# Changing a minibinder against an HxlR-type helix-turn-helix protein

A valine sits on a strand of the target, an HTH hxlR-type domain-containing protein, in a site it shares with arginines, a glutamate and a stretch of helix.

Target sequence: MSQIPLARRSPIPPENCNLARAIELIGDRWTLLILRAALYGVRRFDDFQSELKCPRTVLSGRLKILVDAGLLTKRTYKVPGKRARPEYVLSAMGISLRPILIGLTQWGDVWLGQGEPAPISFTKAGSKGAIRAAFVDADGREVRPDQIRAVLRG

Starting minibinder, 88 residues: MSLREVLEEIVEEFKEVLEEIIDDPDYHERAQEAFDEHYDRMVEALLATLFPSKEDPKAFDEALKEIIEYLDEMNEEAERRERRRRRR

In silico complex, binder last:
């Protein structure tokens, strides 16, 4: 099949777009901050609330949505002498957002960082070298951004 | 070793830890520490593999469900054993 050059139009409407579906699920400020905190290991309601300064009812509602959608799994945490409390642990679906959120963070470091060095450095384990988001092809070779093409699938 | 094989090994190790500590007076604290440790190892295994794949998300979520359910069962057993000890 030949490639069709993109017109200066979106190739598909938002209702047929998986980016739009992702935005509908996680495109809320509180939801993204909850997922960020969870990726750093935050699991308990009070810790989410303390970190985010989020109203309790908003936080409760957002956590329920994430559990219902399968991004978080709710479980019971028990401490001797205290009532059982819920924990919210990331599912595989939730964990898979990690590279995406790191990419977004690094974009923010470049464009929104207010002239300060990035507060967090992402490195390969056992190394001090910084890493960056990149796309690789099926052969494992980096694809330059100007080489990327969107192709409508039939 | 496949992701599924690694996860199965971690799940079995977790179960063994809970069985070893079932009668410990500090069971609930130690059980939570074991859950946190083994869950973190599962996350590292998932991130170390190629994804997305249909099998990788399914295998992780299956393992997660298994350790949560086993922990719930062991917590109930630990409480039953504690009640029996207090009666003696």
């Amino acid at each position: 099949m030949s490639q069709i050059p993109l017109a200066r139009r979106s190739p598909i409407p938002p209702e047929n777009c998986n980016l739009a579906r992702a935005i509908e699920l996680i495109g809320d400020r509180w939801t993204l901050l909850i997922l960020r905190a969870a990726l750093y290991g935050v699991r308990r309601f009070d810790d989410f609330q303390s970190e985010l300064k989020c109203p309790r009812t908003v936080l409760s509602g957002r956590l329920k949505i994430l559990v219902d959608a399968g991004l978080l799994t709710k479980r019971t945490y028990k401490v001797p002498g205290k009532r059982a409390r819920p924990e919210y642990v990331l599912s595989a679906m939730g964990i898979s957002l990690r590279p995406i959120l790191i990419g977004l963070t690094q974009w923010g470091d470049v464009w929104l960082g207010q002239g300060e060095p990035a507060p967090i450095s992402f490195t390969k384990a056992g190394s001090k070298g910084a890493i960056r988001a990149a796309f690789v092809d099926a052969d494992g070779r980096e694809v330059r951004p100007d080489q990327i093409r969107a192709v409508l699938r039939g | 070793m496949s992701l599924r094989e690694v996860l199965e090994e971690i799940v079995e190790e977790f179960k063994e830890v809970l069985e070893e500590i079932i009668d410990d007076p500090d069971y609930h604290e130690r059980a939570q520490e074991a859950f946190d440790e083994h869950y973190d190892r599962m996350v590292e295994a998932l991130l170390a593999t190629l994804f997305p794949s249909k099998e990788d998300p399914k295998a992780f979520d299956e393992a997660l469900k298994e350790i949560i359910e086993y922990l719930d069962e062991m917590n109930e057993e630990a409480e039953r054993r504690e009640r029996r000890r207090r009666r003696r």

All structures and effects described here come from computation, and none was measured in the laboratory. Each variant is made from, and compared with, the best design so far, called the incumbent. The starting design has no reliably predicted position on the target.

## Phe35Glu

Q: What happens when Phe35, in the binder's second helix, becomes glutamate?

A: Phe35Glu is expected to reduce affinity, so the starting design stays. A charge replaces an aromatic ring, but neither design docks reliably enough for contacts to explain the result.

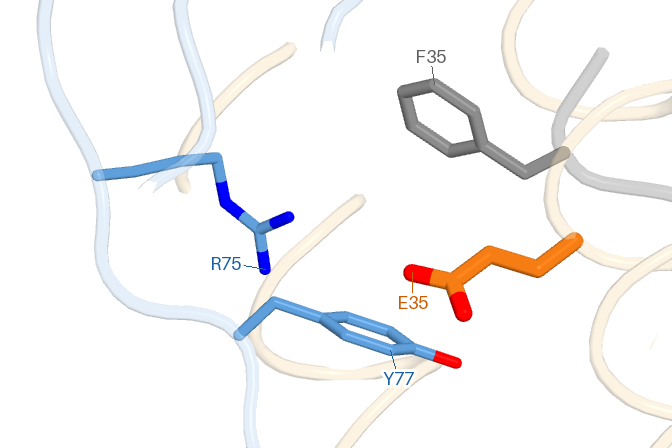
Phe35Glu with target Arg75 and Tyr77, the old binder overlaid on the new pose, showing the old side chain in gray, the new in orange and target residues in blue. In every panel, a dashed line is a polar contact in that particular model; some don't hold up in repeat predictions, and the text doesn't count them.

## Phe35Met

Q: How does methionine fare at the same position?

A: Phe35Met is also expected to reduce affinity and is dropped. Methionine is nonpolar but flexible and has no ring. The pose remains uncertain, leaving the cause open.

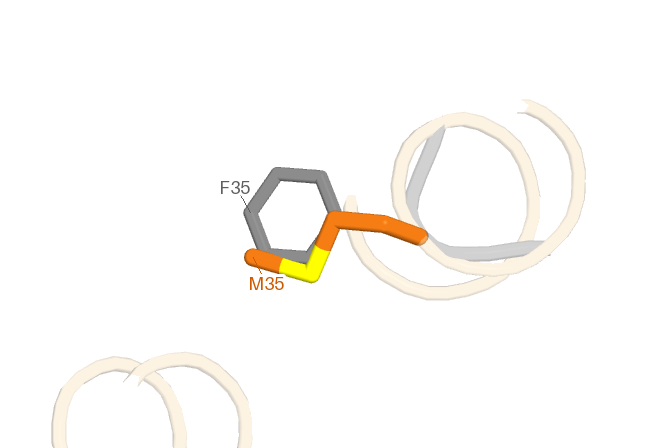
Phe35Met, with the old binder overlaid on the new pose and no target residue near enough to show.

## Ile68Gln

Q: What if Ile68, in the binder's third helix, becomes glutamine?

A: Reduced affinity is expected, and the starting design remains. A polar amide replaces a branched hydrocarbon, but without a dependable pose no contact can be blamed.

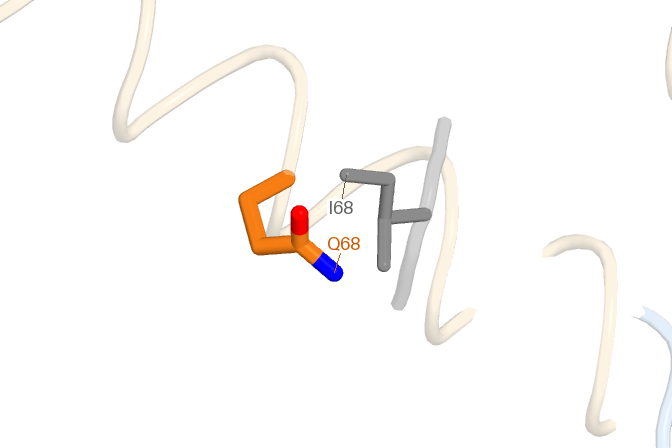
Ile68Gln, with the old binder superimposed on the new pose and no target residue in range.

## Phe35Trp

Q: What does tryptophan do in place of binder Phe35?

A: Phe35Trp is expected to enhance affinity and becomes the incumbent. A credible pose emerges, with Trp35 lying against target Arg75 and Val89 and hydrogen bonding to target Glu87. The indole offers a broad flat face and an NH donor, a combination that phenylalanine, methionine and glutamate lack and that plausibly suits this partly polar surface.

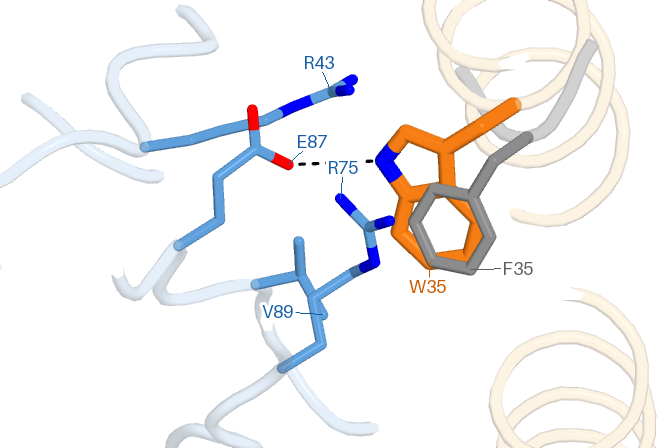
Phe35Trp with target Arg43, Arg75, Glu87 and Val89.

## Leu50Pro

Q: What follows from changing Leu50, in the loop between the binder's second and third helices, to proline?

A: Leu50Pro is expected to enhance affinity greatly and is carried forward. Neither residue touches the target consistently, and binder Gln32 loses its packing against target Tyr77, so contacts do not explain the gain. Proline restricts the backbone and may hold the loop in a shape that positions the helices well.

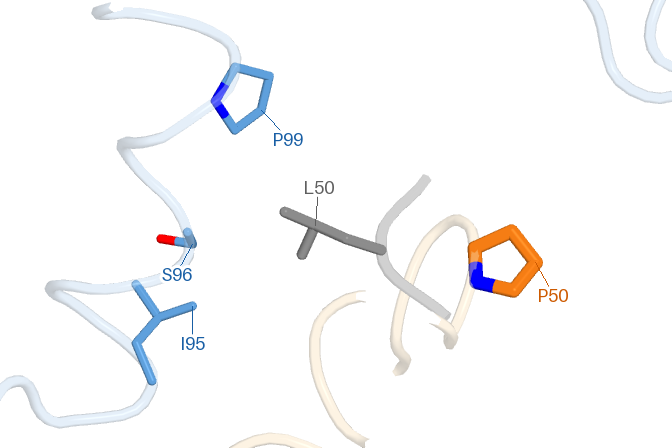
Leu50Pro with target Ile95, Ser96 and Pro99.

## Asp61Phe

Q: How does the design respond to phenylalanine at Asp61, in the binder's third helix?

A: The change is expected to reduce affinity sharply and is discarded. Asp61 hydrogen bonds to the backbone of target Ala92, whereas the variant has no reliable pose at all. Phenylalanine cannot make that bond, and its bulk may also obstruct the approach to the target helix.

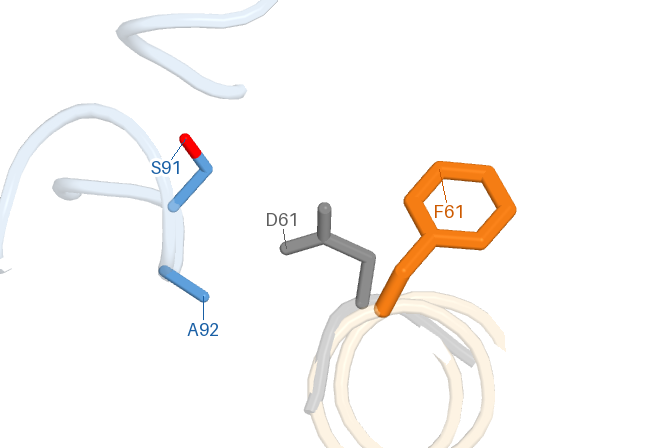
Asp61Phe with target Ser91 and Ala92.

## Pro57Tyr

Q: What about tyrosine in place of Pro57, early in the binder's third helix?

A: Enhanced affinity is expected, and Pro57Tyr joins the incumbent. Proline only grazes target Ala92, while tyrosine rests against both Ala92 and Ser96. The larger ring probably covers these small helix residues more fully. Binder Gln32 also regains its packing against target Tyr77.

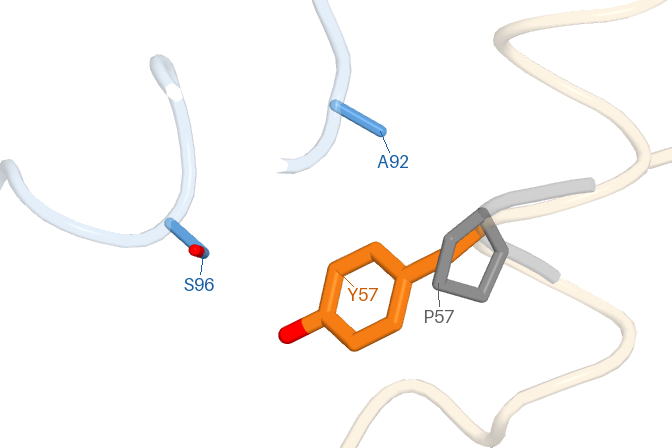
Pro57Tyr with target Ala92 and Ser96.

## Gln32Glu

Q: What is the effect of glutamate at Gln32, in the binder's second helix?

A: Predicted affinity is about the same, so the incumbent stays. Glutamine hydrogen bonds to target Arg75 and Glu87 and leans on Tyr77. Glutamate keeps the Tyr77 contact and forms a salt bridge with Arg75, but brings its negative charge close to Glu87. Attraction and repulsion may cancel.

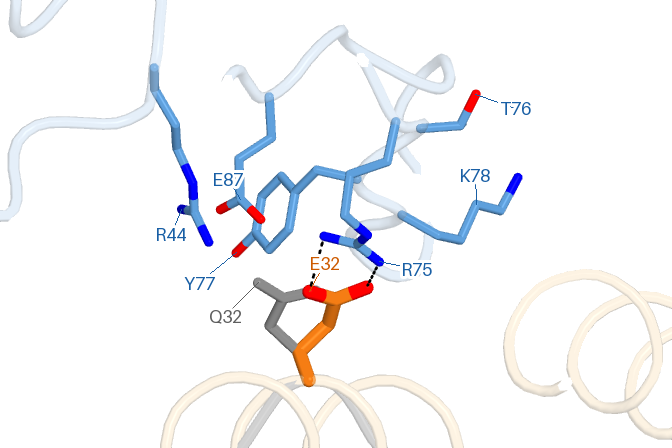
Gln32Glu with target Arg44, Arg75, Thr76, Tyr77, Lys78 and Glu87.

## Asp61Asn

Q: What happens when binder Asp61 becomes asparagine?

A: Asp61Asn is expected to leave affinity essentially unchanged and is not adopted. The hydrogen bond to the backbone of target Ala92 survives, although binder Leu64 loses contact with target Val89. Taken with the phenylalanine result, this suggests that small size and hydrogen bonding matter more here than charge.

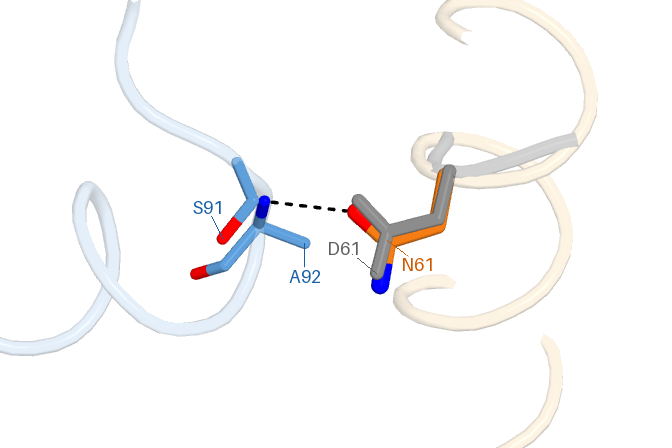
Asp61Asn with target Ser91 and Ala92.

## Asp56Glu

Q: What does lengthening Asp56, in the binder's third helix, to glutamate do?

A: No real shift in affinity is predicted, and aspartate stays. Neither acid has a lasting contact with the target, which probably explains the indifference. Elsewhere, binder Glu79 gains packing against target Lys78 without evident benefit.

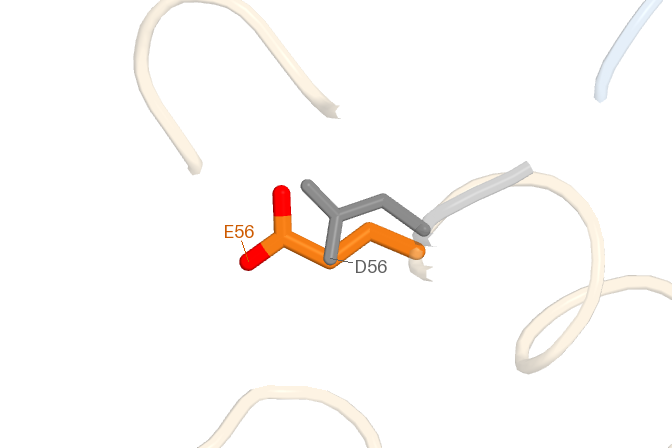
Asp56Glu, with no target residue close enough to appear.

## Asn75Asp

Q: How does aspartate compare with Asn75, in the binder's third helix?

A: The two are expected to give similar affinity, so the incumbent holds. Asparagine brushes target Arg75, and aspartate brushes target Lys78 instead. A negative charge suits such basic neighbors in principle, but the contact seems too slight to matter.

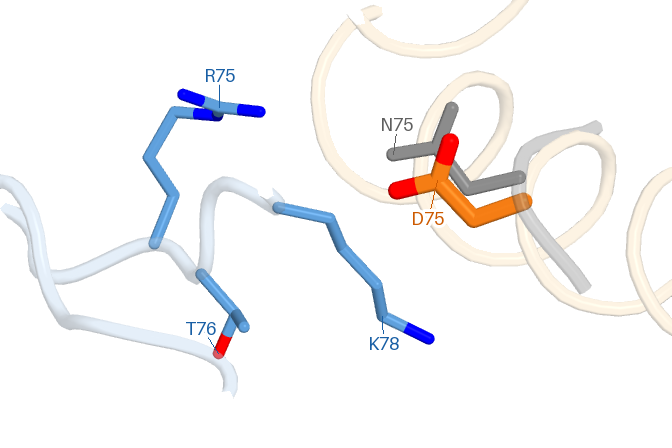
Asn75Asp with target Arg75, Thr76 and Lys78.

## Leu64Tyr

Q: What if Leu64, in the binder's third helix, becomes tyrosine?

A: A large reduction in affinity is expected, and leucine is retained. Leucine sits against target Val89. Tyrosine keeps that contact and adds packing and a hydrogen bond with target Thr73, yet binder Glu79 loses its salt bridge to target Lys78. The longer side chain may push the helix out of place, costing more than its new contacts return.

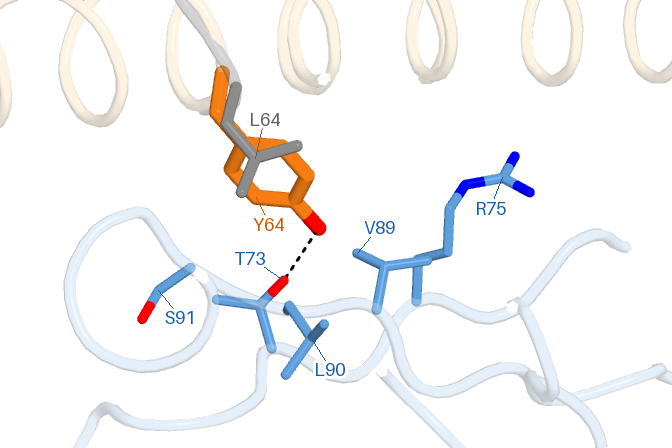
Leu64Tyr with target Thr73, Arg75, Val89, Leu90 and Ser91.

## Ile22Val

Q: What comes of shortening Ile22, in the binder's first helix, to valine?

A: Modelled affinity barely moves, and the change is set aside. Neither residue engages the target steadily, and the binder apparently tolerates the loss of a carbon here.

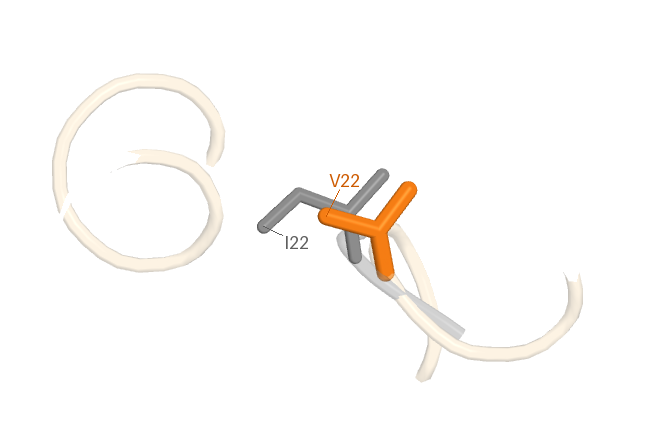
Ile22Val, with no target residue near enough to draw.

## Tyr39Glu

Q: How does glutamate fare in place of Tyr39, in the binder's second helix?

A: Tyr39Glu is expected to reduce affinity greatly and is rejected. Tyrosine lies against target Arg43 and Val89 and hydrogen bonds to the backbone of Leu90. Glutamate still touches Val89 and forms a salt bridge with Arg43, but loses the backbone bond. The charge pair seems a poor substitute for the ring's surface and the hydroxyl's reach.

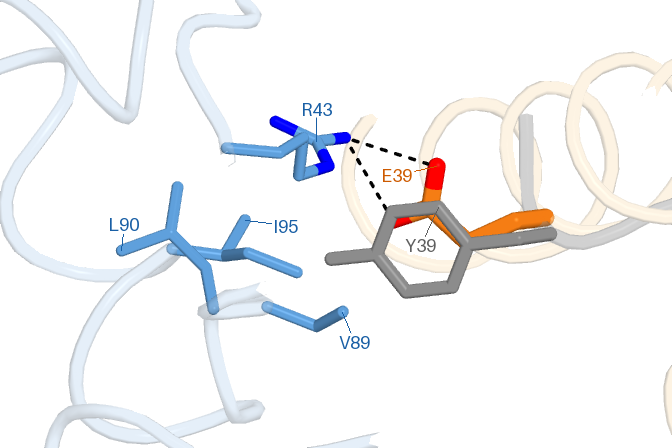
Tyr39Glu with target Arg43, Val89, Leu90 and Ile95.

## Phe60Ala

Q: What happens with alanine at Phe60, in the binder's third helix?

A: This change is expected to reduce affinity, so phenylalanine stays. Its ring spans target Ser91, Ala92 and Ile95, whereas alanine scarcely reaches Ala92. Binder Leu64 also loses contact with target Val89. The smaller side chain probably leaves a gap in the nonpolar packing.

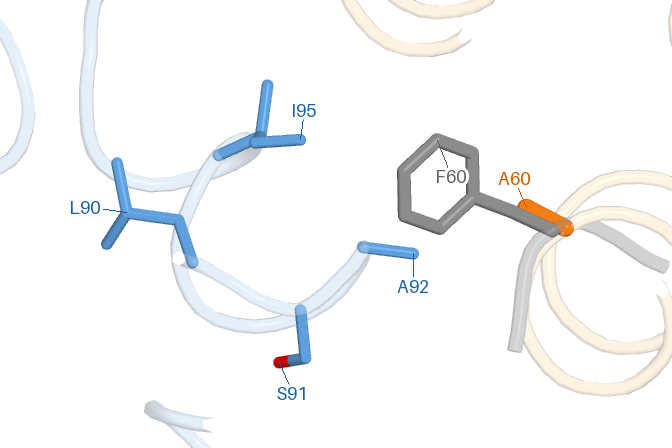
Phe60Ala with target Leu90, Ser91, Ala92 and Ile95.

## Leu71His

Q: What does histidine do in place of Leu71, in the binder's third helix?

A: Affinity is expected to stay about level, and the incumbent is kept. Leucine only skims target Arg75, while histidine hydrogen bonds to it, and binder Phe51 gains packing against target Asp137. However, binder Trp35 loses its hydrogen bond to target Glu87, which may offset those gains.

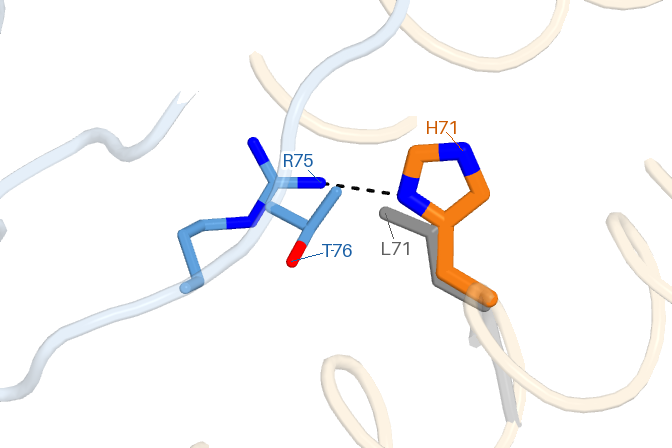
Leu71His with target Arg75 and Thr76.

## Phe35Trp/Leu50Pro/Pro57Tyr

The best design carries Phe35Trp/Leu50Pro/Pro57Tyr. Together these changes are expected to enhance affinity greatly over the start, and the interface is predicted with confidence.

Final sequence: MSLREVLEEIVEEFKEVLEEIIDDPDYHERAQEAWDEHYDRMVEALLATPFPSKEDYKAFDEALKEIIEYLDEMNEEAERRERRRRRR

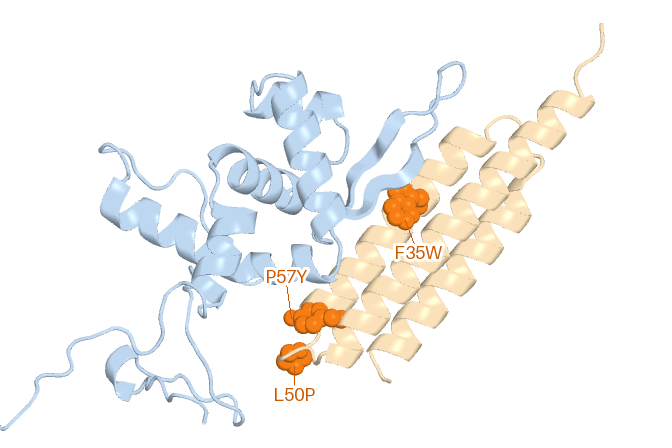
The whole final complex, with the target in pale blue, the binder in pale orange and the side chains of Phe35Trp/Leu50Pro/Pro57Tyr as orange spheres.

## What this target wants

Over the target's strands, around Val89, the predictions favor aromatic side chains that also hydrogen bond: binder Trp35 reaching target Glu87, and binder Tyr39 reaching the backbone of target Leu90. At binder position 64 they prefer leucine to the bulkier tyrosine.

Along the target helix, from Ala92 to Ser96, they favor rings at binder positions 57 and 60 and a small hydrogen-bonding residue, aspartate or asparagine, at 61. Binder Val43, Leu46 and Leu47 add nonpolar cover over target Ile95, though they were never varied. Proline is strongly favored at binder position 50, perhaps for the shape it gives the loop.

In the model, binder Asp36 and Asp40 pair with target Arg43, and binder Glu79 with target Lys78, but new acids at binder positions 32 and 75 bring no predicted gain. The predictions argue against trading the rings at binder positions 35 and 39 for acids, using methionine at 35, shrinking 60 to alanine, and placing bulky rings at 61 or 64. Glutamine at 68 is also disfavored, though it was tried only before a reliable pose emerged.